# Side-chain recognition of NifT by an antibody Fv

The target is the bacterial nitrogen fixation protein NifT.

Target sequence: MANIIISQAADGGLTFYMPKKDLEEKVQSLEYTQAEKWGGELKLASGQSYYIDPIIKPQLPKSLRARRMD

Starting Fv, numbered sequentially along each chain: VH: QVQLVESGGGVVRPGRSLRLSCAASGFTISDSAFNWVRQAPGKGLEWVAYIDNYENETYYRDSVKGRFTISRDDSKNTLYLQMNSLRTEDTAVYYCAREVVEEPPYSAFFALYYVWGLGTTVTVSS VL: DIVMTQSPLSLSVTPGEPASISCRSSQSLVRKMGATELDWYLQKPGHSPQLLIYLASNRHSGVPDRFSGSGSGTEYTLKISRVEAEDVGVYYCMQVHKNILTFGQGTKLEIK

Computed backbone of the complex, before any changes:
Amino acid sequence: MANIIISQAADGGLTFYMPKKDLEEKVQSLEYTQAEKWGGELKLASGQSYYIDPIIKPQLPKSLRARRMD
Amino acid sequence: QVQLVESGGGVVRPGRSLRLSCAASGFTISDSAFNWVRQAPGKGLEWVAYIDNYENETYYRDSVKGRFTISRDDSKNTLYLQMNSLRTEDTAVYYCAREVVEEPPYSAFFALYYVWGLGTTVTVSS
Amino acid sequence: DIVMTQSPLSLSVTPGEPASISCRSSQSLVRKMGATELDWYLQKPGHSPQLLIYLASNRHSGVPDRFSGSGSGTEYTLKISRVEAEDVGVYYCMQVHKNILTFGQGTKLEIK
């Protein structure tokens, strides 16, 4: 499980950040975006995907646990 | 009870090898990344090596690259440090350190911190 | 590489008096999104290090409220409002960046 921070980008999208690696990427898509079900597959602009177990949409920025998907 | 116990230290001459073990009890190591950290007599803490918990990615301080190898055996719940070509400057107490991820109250961010074993002493002398 | 510099390297304090330890980093420890990856550890004599403060200012569970952390950017401070005999030991600031841990030199706290 990776420890990441998701935040709101200035353009209205989401930013993915991994503090331990100092790695920042733009989120290309997130599977679930509803207030009551937020998360699922998170695709990065680089092509790498992660999975966030769905939760109630948090206030951003927020630390989350994510599983790398291949 | 959660515990980390290092072993395998001893007194050796320069150029010899030692293998340190870190036995975990009270939890399974499969979900944790680990570090080895050392402390020379009367000196501060110095990071040695890192291993992650799902891709076995490893990192080493420059002074030990090519001589030391960190590894883990999740089935034996044990972390290892193979130390080859030992030098007098490798003399230290060696700690294994478990990386812990915690959701603290009143914070939007996870706490990332380290829980330390008891240490094992390595002495490299002529 | 990030260099962590503590001052003072040693303190001698009368019980009940305050103590302050500073930690300076060679580059900002404020990560993107505002997370500050700075911890404080205490190594009591004959023991392994134990966590006091994480994320610059948050006390770990069980740490007395006389301990407080503050700072941002490149400068961080650990304060003990009233030093007690059990506070004796060596204090380290520590940060992690790209999976590498970097410690300050340590500050030895003693009782006068």

All structures and binding effects described here are computed predictions, not experimental measurements.

## 1. VH F109N

VH F109, in CDR-H3, rests against target I5 and P61. In the prediction, replacing it with asparagine appears to compromise binding. The variant cannot be placed reliably on the target, but a small amide probably suits these nonpolar partners poorly. The starting Fv remains the template, the best design so far and the basis for the next edit.

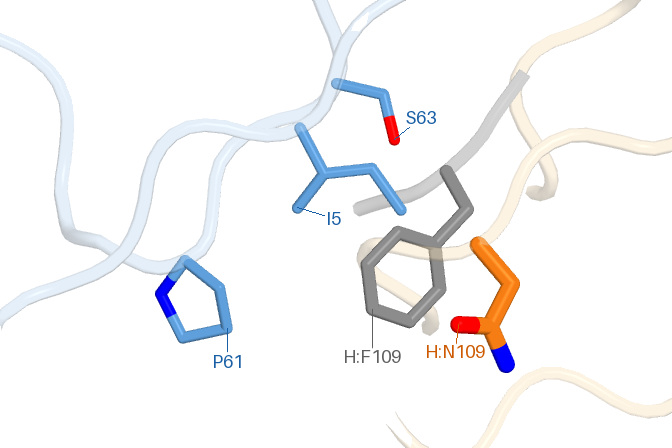
VH F109N beside target I5, P61 and S63, with the old side chain gray, the new one orange and target residues blue. Each close-up shows one of several predicted models, with close polar atoms joined by dashes; the discussion ignores those that don't recur across predictions.

## 2. VL K98T

VL K98, in CDR-L3, shares a backbone-to-backbone hydrogen bond with target K20. With threonine here, the Fv is expected to bind less tightly than the template. No dependable pose emerges to explain why, although a β-branched residue might distort the backbone that makes this bond. Lysine stays.

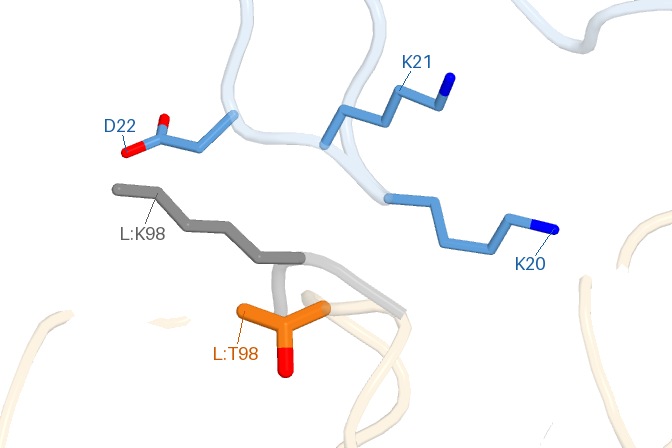
VL K98T, laid onto the template's pose, with target K20, K21 and D22.

## 3. VH L112V

VH L112, in CDR-H3, lies against target K20. Predicted affinity after the edit to valine stands above that of the template. Valine makes no steady target contact, and VL H97 loses its packing against target D22, so the contacts do not explain the gain. The variant becomes the template.

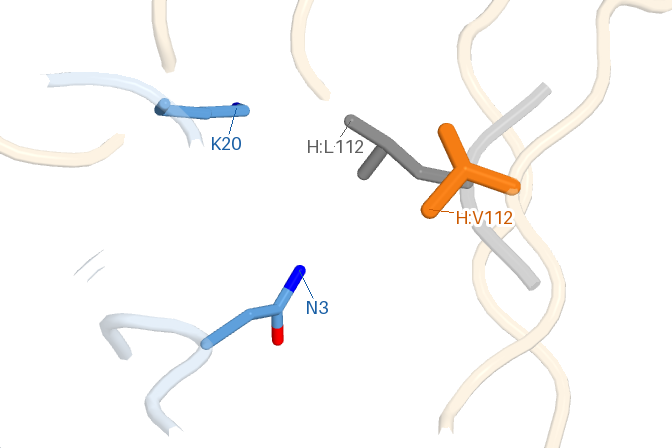
VH L112V with target N3 and K20.

## 4. VL E37F

VL E37, in CDR-L1, has no persistent contact with the target. Phenylalanine in its place destabilizes the modelled complex. The variant's binding geometry is uncertain, which leaves the cause open, and the edit is set aside.

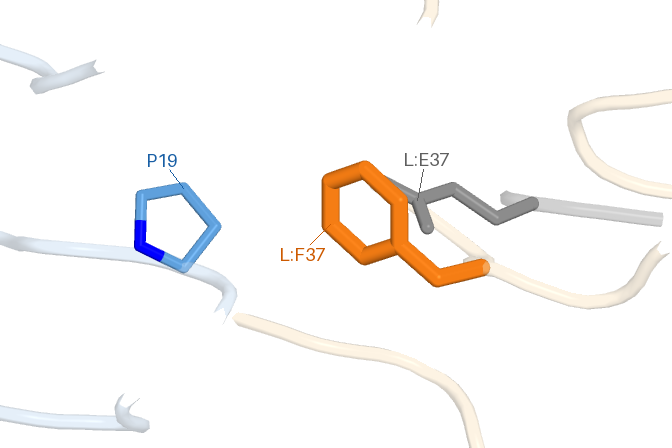
VL E37F with target P19.

## 5. VL M33F

VL M33, in CDR-L1, sits against I5, S7 and Y17 on the target's strands. In the calculation, phenylalanine here appears to boost binding. The ring keeps these partners and adds target P61, while VH Y54 parts from target R68. A broad, rigid side chain probably covers this largely nonpolar patch better than flexible methionine. The edit is carried forward.

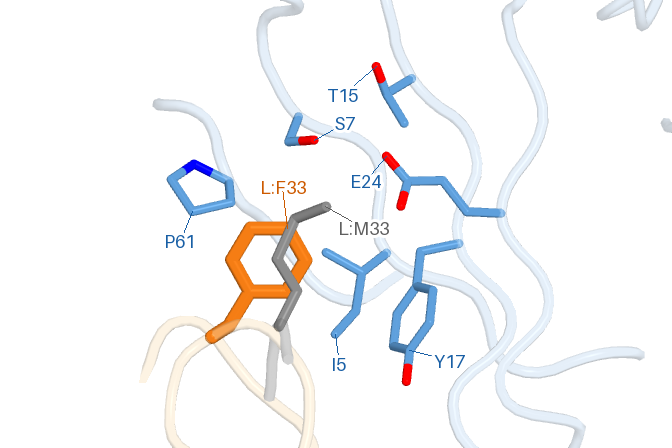
VL M33F with target I5, S7, T15, Y17, E24 and P61.

## 6. VH A108P

The backbone of VH A108, in CDR-H3, hydrogen-bonds to that of target S63. Following the edit to proline, the Fv is predicted to bind more tightly. Proline preserves the bond and adds packing against target K62. Its ring may also hold the loop in a shape suited to pairing with the target strand. The edit is kept.

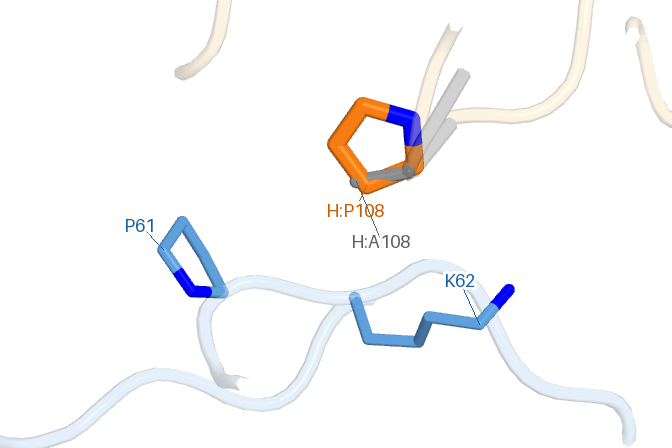
VH A108P with target P61 and K62.

## 7. VL V96E

VL V96, in CDR-L3, makes no lasting target contact. With glutamate here, computed affinity exceeds that of the template. The new side chain lies against target K20 and forms a salt bridge with it. VH Y114 gains a hydrogen bond to the same lysine, VH Y50 trades its bond to it for packing, and VL H97 gains a hydrogen bond to target D22. Fuller pairing of the lysine's charge likely explains the gain, and the edit joins the template.

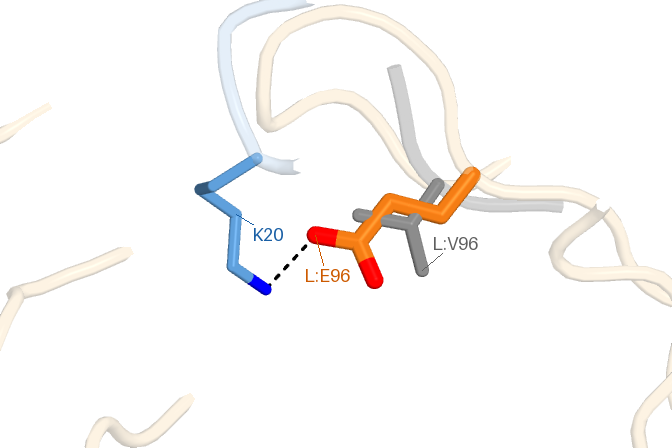
VL V96E with target K20.

## 8. VH Y54D

In the current template, VH Y54 of CDR-H2 touches target M1 and A2. Aspartate leaves the predicted stability of the complex about the same. Both it and VH N53 hydrogen-bond to the backbone of target M1, while packing is lost between VL E96 and target K20 and between VL K98 and target D22. The gains and losses may cancel. Tyrosine stays.

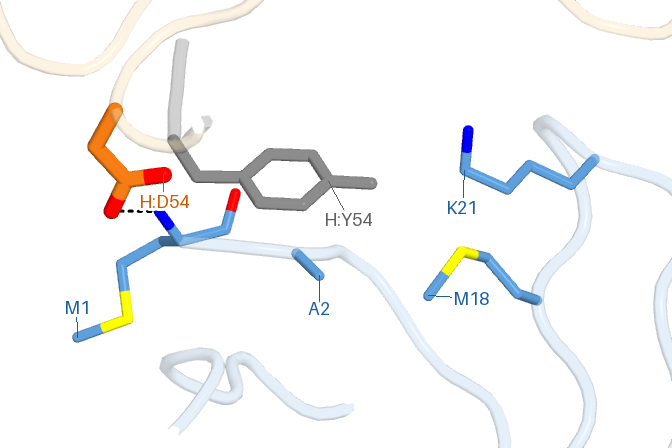
VH Y54D with target M1, A2, M18 and K21.

## 9. VH F109R

VH F109 still contacts target I5 and P61. In the prediction, arginine here appears to compromise binding severely. It makes a backbone hydrogen bond to target S63 but gives up the ring's packing, and VH P108 slips off target K62. As with asparagine, a polar group seems a poor match for this hydrophobic spot. The template is unchanged.

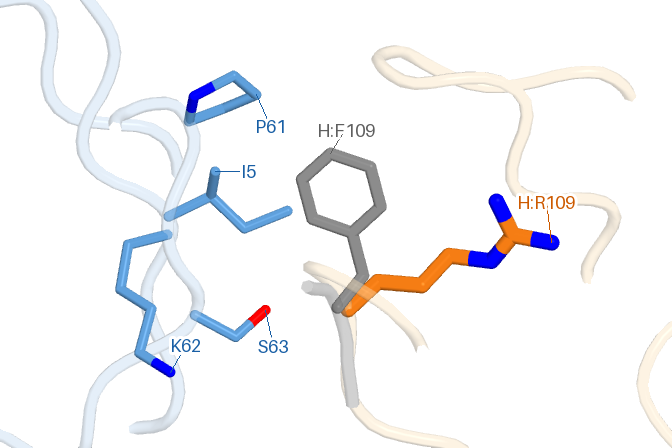
VH F109R with target I5, P61, K62 and S63.

## 10. VL F33N

VL F33 covers target I5, S7, Y17 and P61. Following the edit to asparagine, the Fv is expected to bind far less tightly. Of these partners only Y17 remains. Although some contacts form elsewhere, VH P108 loses target K62 and S63, and VH F109 loses target I5. This suggests that the ring both covers its patch and helps seat CDR-H3. Phenylalanine is retained.

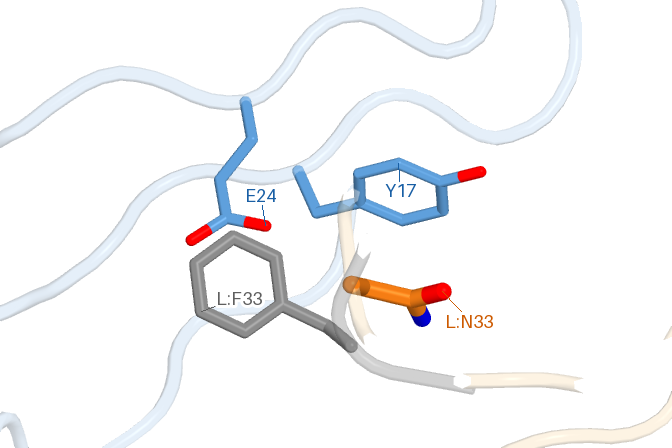
VL F33N, with the template laid onto the variant's pose, beside target Y17 and E24.

## 11. VH F110D

VH F110, in CDR-H3, lies across target N3, S63, L64 and R65 and makes a backbone hydrogen bond to S63. With aspartate here, predicted affinity stands far below that of the template. Only the contacts with target S63 survive, and VH V101 loses target N3. A short, charged side chain probably cannot replace the ring's surface and is costly to desolvate. The edit is dropped.

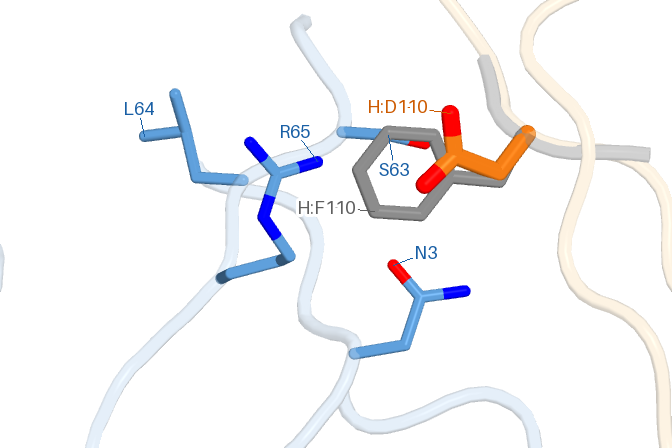
VH F110D with target N3, S63, L64 and R65.

## 12. VH F110L

The same ring, spanning target N3 and S63 to R65, now becomes leucine. The edit strongly destabilizes the modelled complex. Leucine holds target N3 and S63 but misses L64 and R65, and VH P108 loses target K62. Hydrophobicity alone seems insufficient without the ring's reach and flat face. The template keeps phenylalanine.

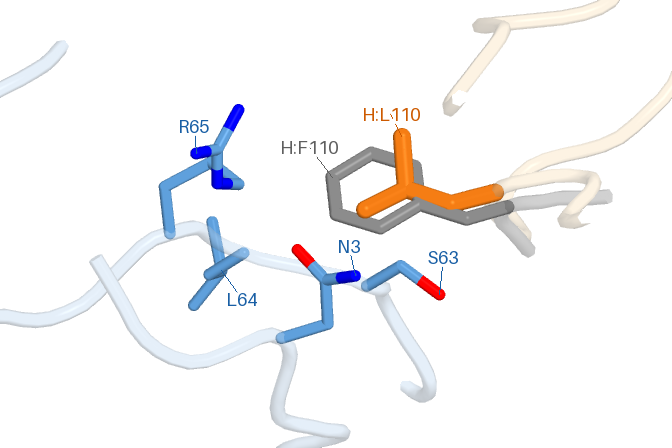
VH F110L with target N3, S63, L64 and R65.

## 13. VL F33S

Serine replaces VL F33, which contacts target I5, S7, Y17 and P61. In the calculation, this appears to weaken binding. Serine touches only target I5 and Y17. VL K32 loses its salt bridge to target E24, and target K62 exchanges packing with VH P108 for a salt bridge with VH E103. Reduced coverage again seems responsible, and keeping target I5 may be why serine costs less than asparagine. The edit is not kept.

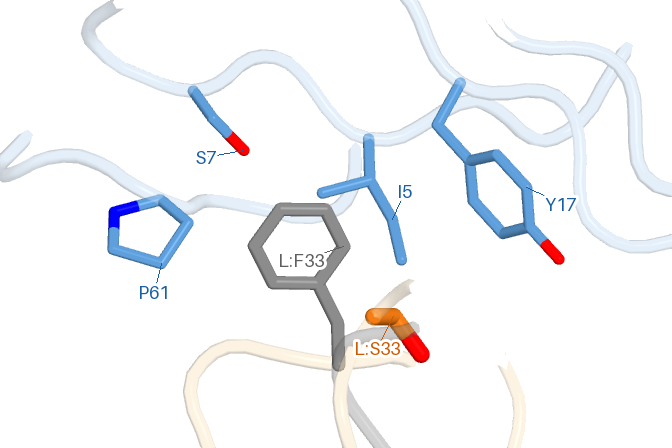
VL F33S with target I5, S7, Y17 and P61.

## 14. VH Y50W

VH Y50, in CDR-H2, flanks target K20. With tryptophan here, the Fv is predicted to bind about as tightly as the template. The larger ring meets the same lysine and finds no new partner, so either aromatic seems adequate. Tyrosine remains.

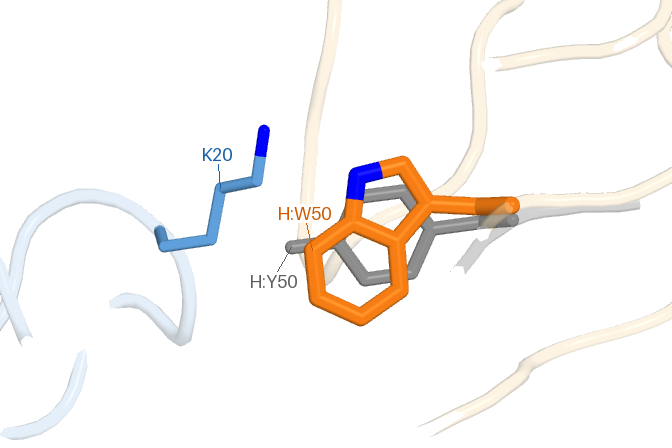
VH Y50W with target K20.

## 15. VH E55Q

VH E55, in CDR-H2, leans on target R68. Computed affinity after the edit to glutamine is roughly level with that of the template. Glutamine keeps the packing and hydrogen-bonds to the arginine, while VH Y54 gains contact with target M18. A negative charge therefore seems dispensable here. The template keeps glutamate.

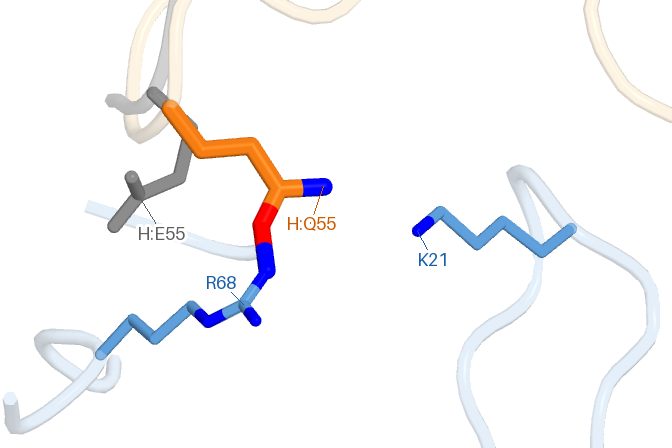
VH E55Q with target K21 and R68.

## 16. VL A35L

VL A35, in CDR-L1, only grazes target Y17 and P19. Leucine in its place is predicted to stabilize the complex. The longer side chain settles against target P19, probably burying nonpolar surface that a methyl group leaves exposed. This variant becomes the template.

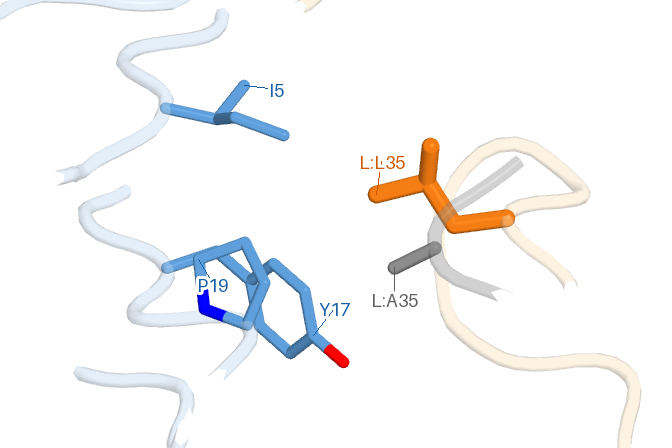
VL A35L with target I5, Y17 and P19.

## 17. VL E37F

VL E37, still without a steady target contact, is changed to phenylalanine in the updated template. In the prediction, the edit appears neutral. The ring reaches target P19, but VL L35 loses that contact, so one may simply substitute for the other. The contrast with variant 4 suggests that the effect depends on the surrounding residues. Glutamate stays.

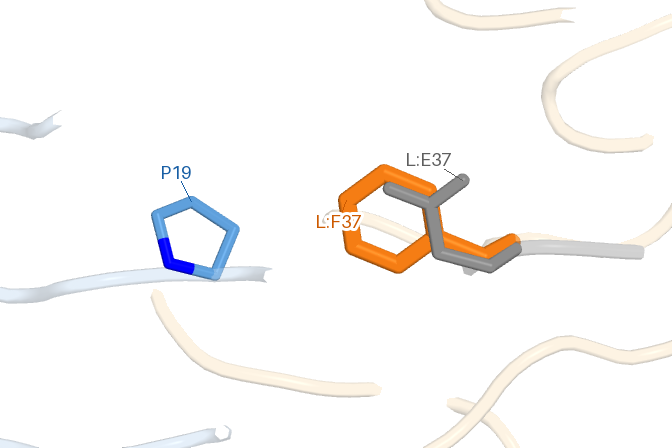
VL E37F with target P19.

## The resulting design

The best design is variant 16, which carries VH A108P and L112V with VL M33F, A35L and V96E. Its predicted binding is far better than that of the starting Fv, and its interface is modelled with confidence.

Final sequence: VH: QVQLVESGGGVVRPGRSLRLSCAASGFTISDSAFNWVRQAPGKGLEWVAYIDNYENETYYRDSVKGRFTISRDDSKNTLYLQMNSLRTEDTAVYYCAREVVEEPPYSPFFAVYYVWGLGTTVTVSS VL: DIVMTQSPLSLSVTPGEPASISCRSSQSLVRKFGLTELDWYLQKPGHSPQLLIYLASNRHSGVPDRFSGSGSGTEYTLKISRVEAEDVGVYYCMQEHKNILTFGQGTKLEIK

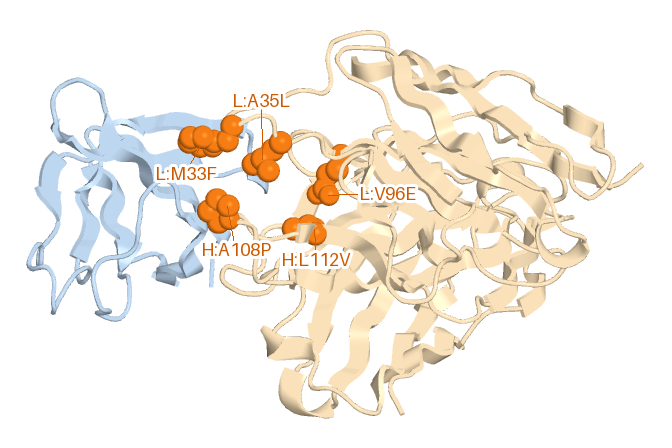
The whole final complex, with NifT pale blue, the Fv pale orange and the side chains that differ from the start as orange spheres.

## What NifT wants from a binder

The predictions favor aromatic rings over the target's strands and neighboring P61: VL F33 on target I5, S7, Y17 and P61, VH F109 on target I5 and P61, and VH F110 across target N3 and S63 to R65. Around these they favor proline at VH 108, paired with the backbone of target S63, and leucine at VL 35 against target P19. Valine is preferred to leucine at VH 112, for no evident reason.

Target K20 is the polar focus. The favored arrangement surrounds it with the carboxylates of VL E96 and VH E99, the tyrosines VH Y50 and Y114, and the backbone of VL N99. CDR-H2 is comparatively permissive, as the edits tried at VH 50, 54 and 55 change predicted binding little.

The predictions disfavor small polar residues at VL 33, polar or charged ones at VH 109 and 110, and threonine at VL 98. At VH 110, even leucine is a poor substitute for the ring.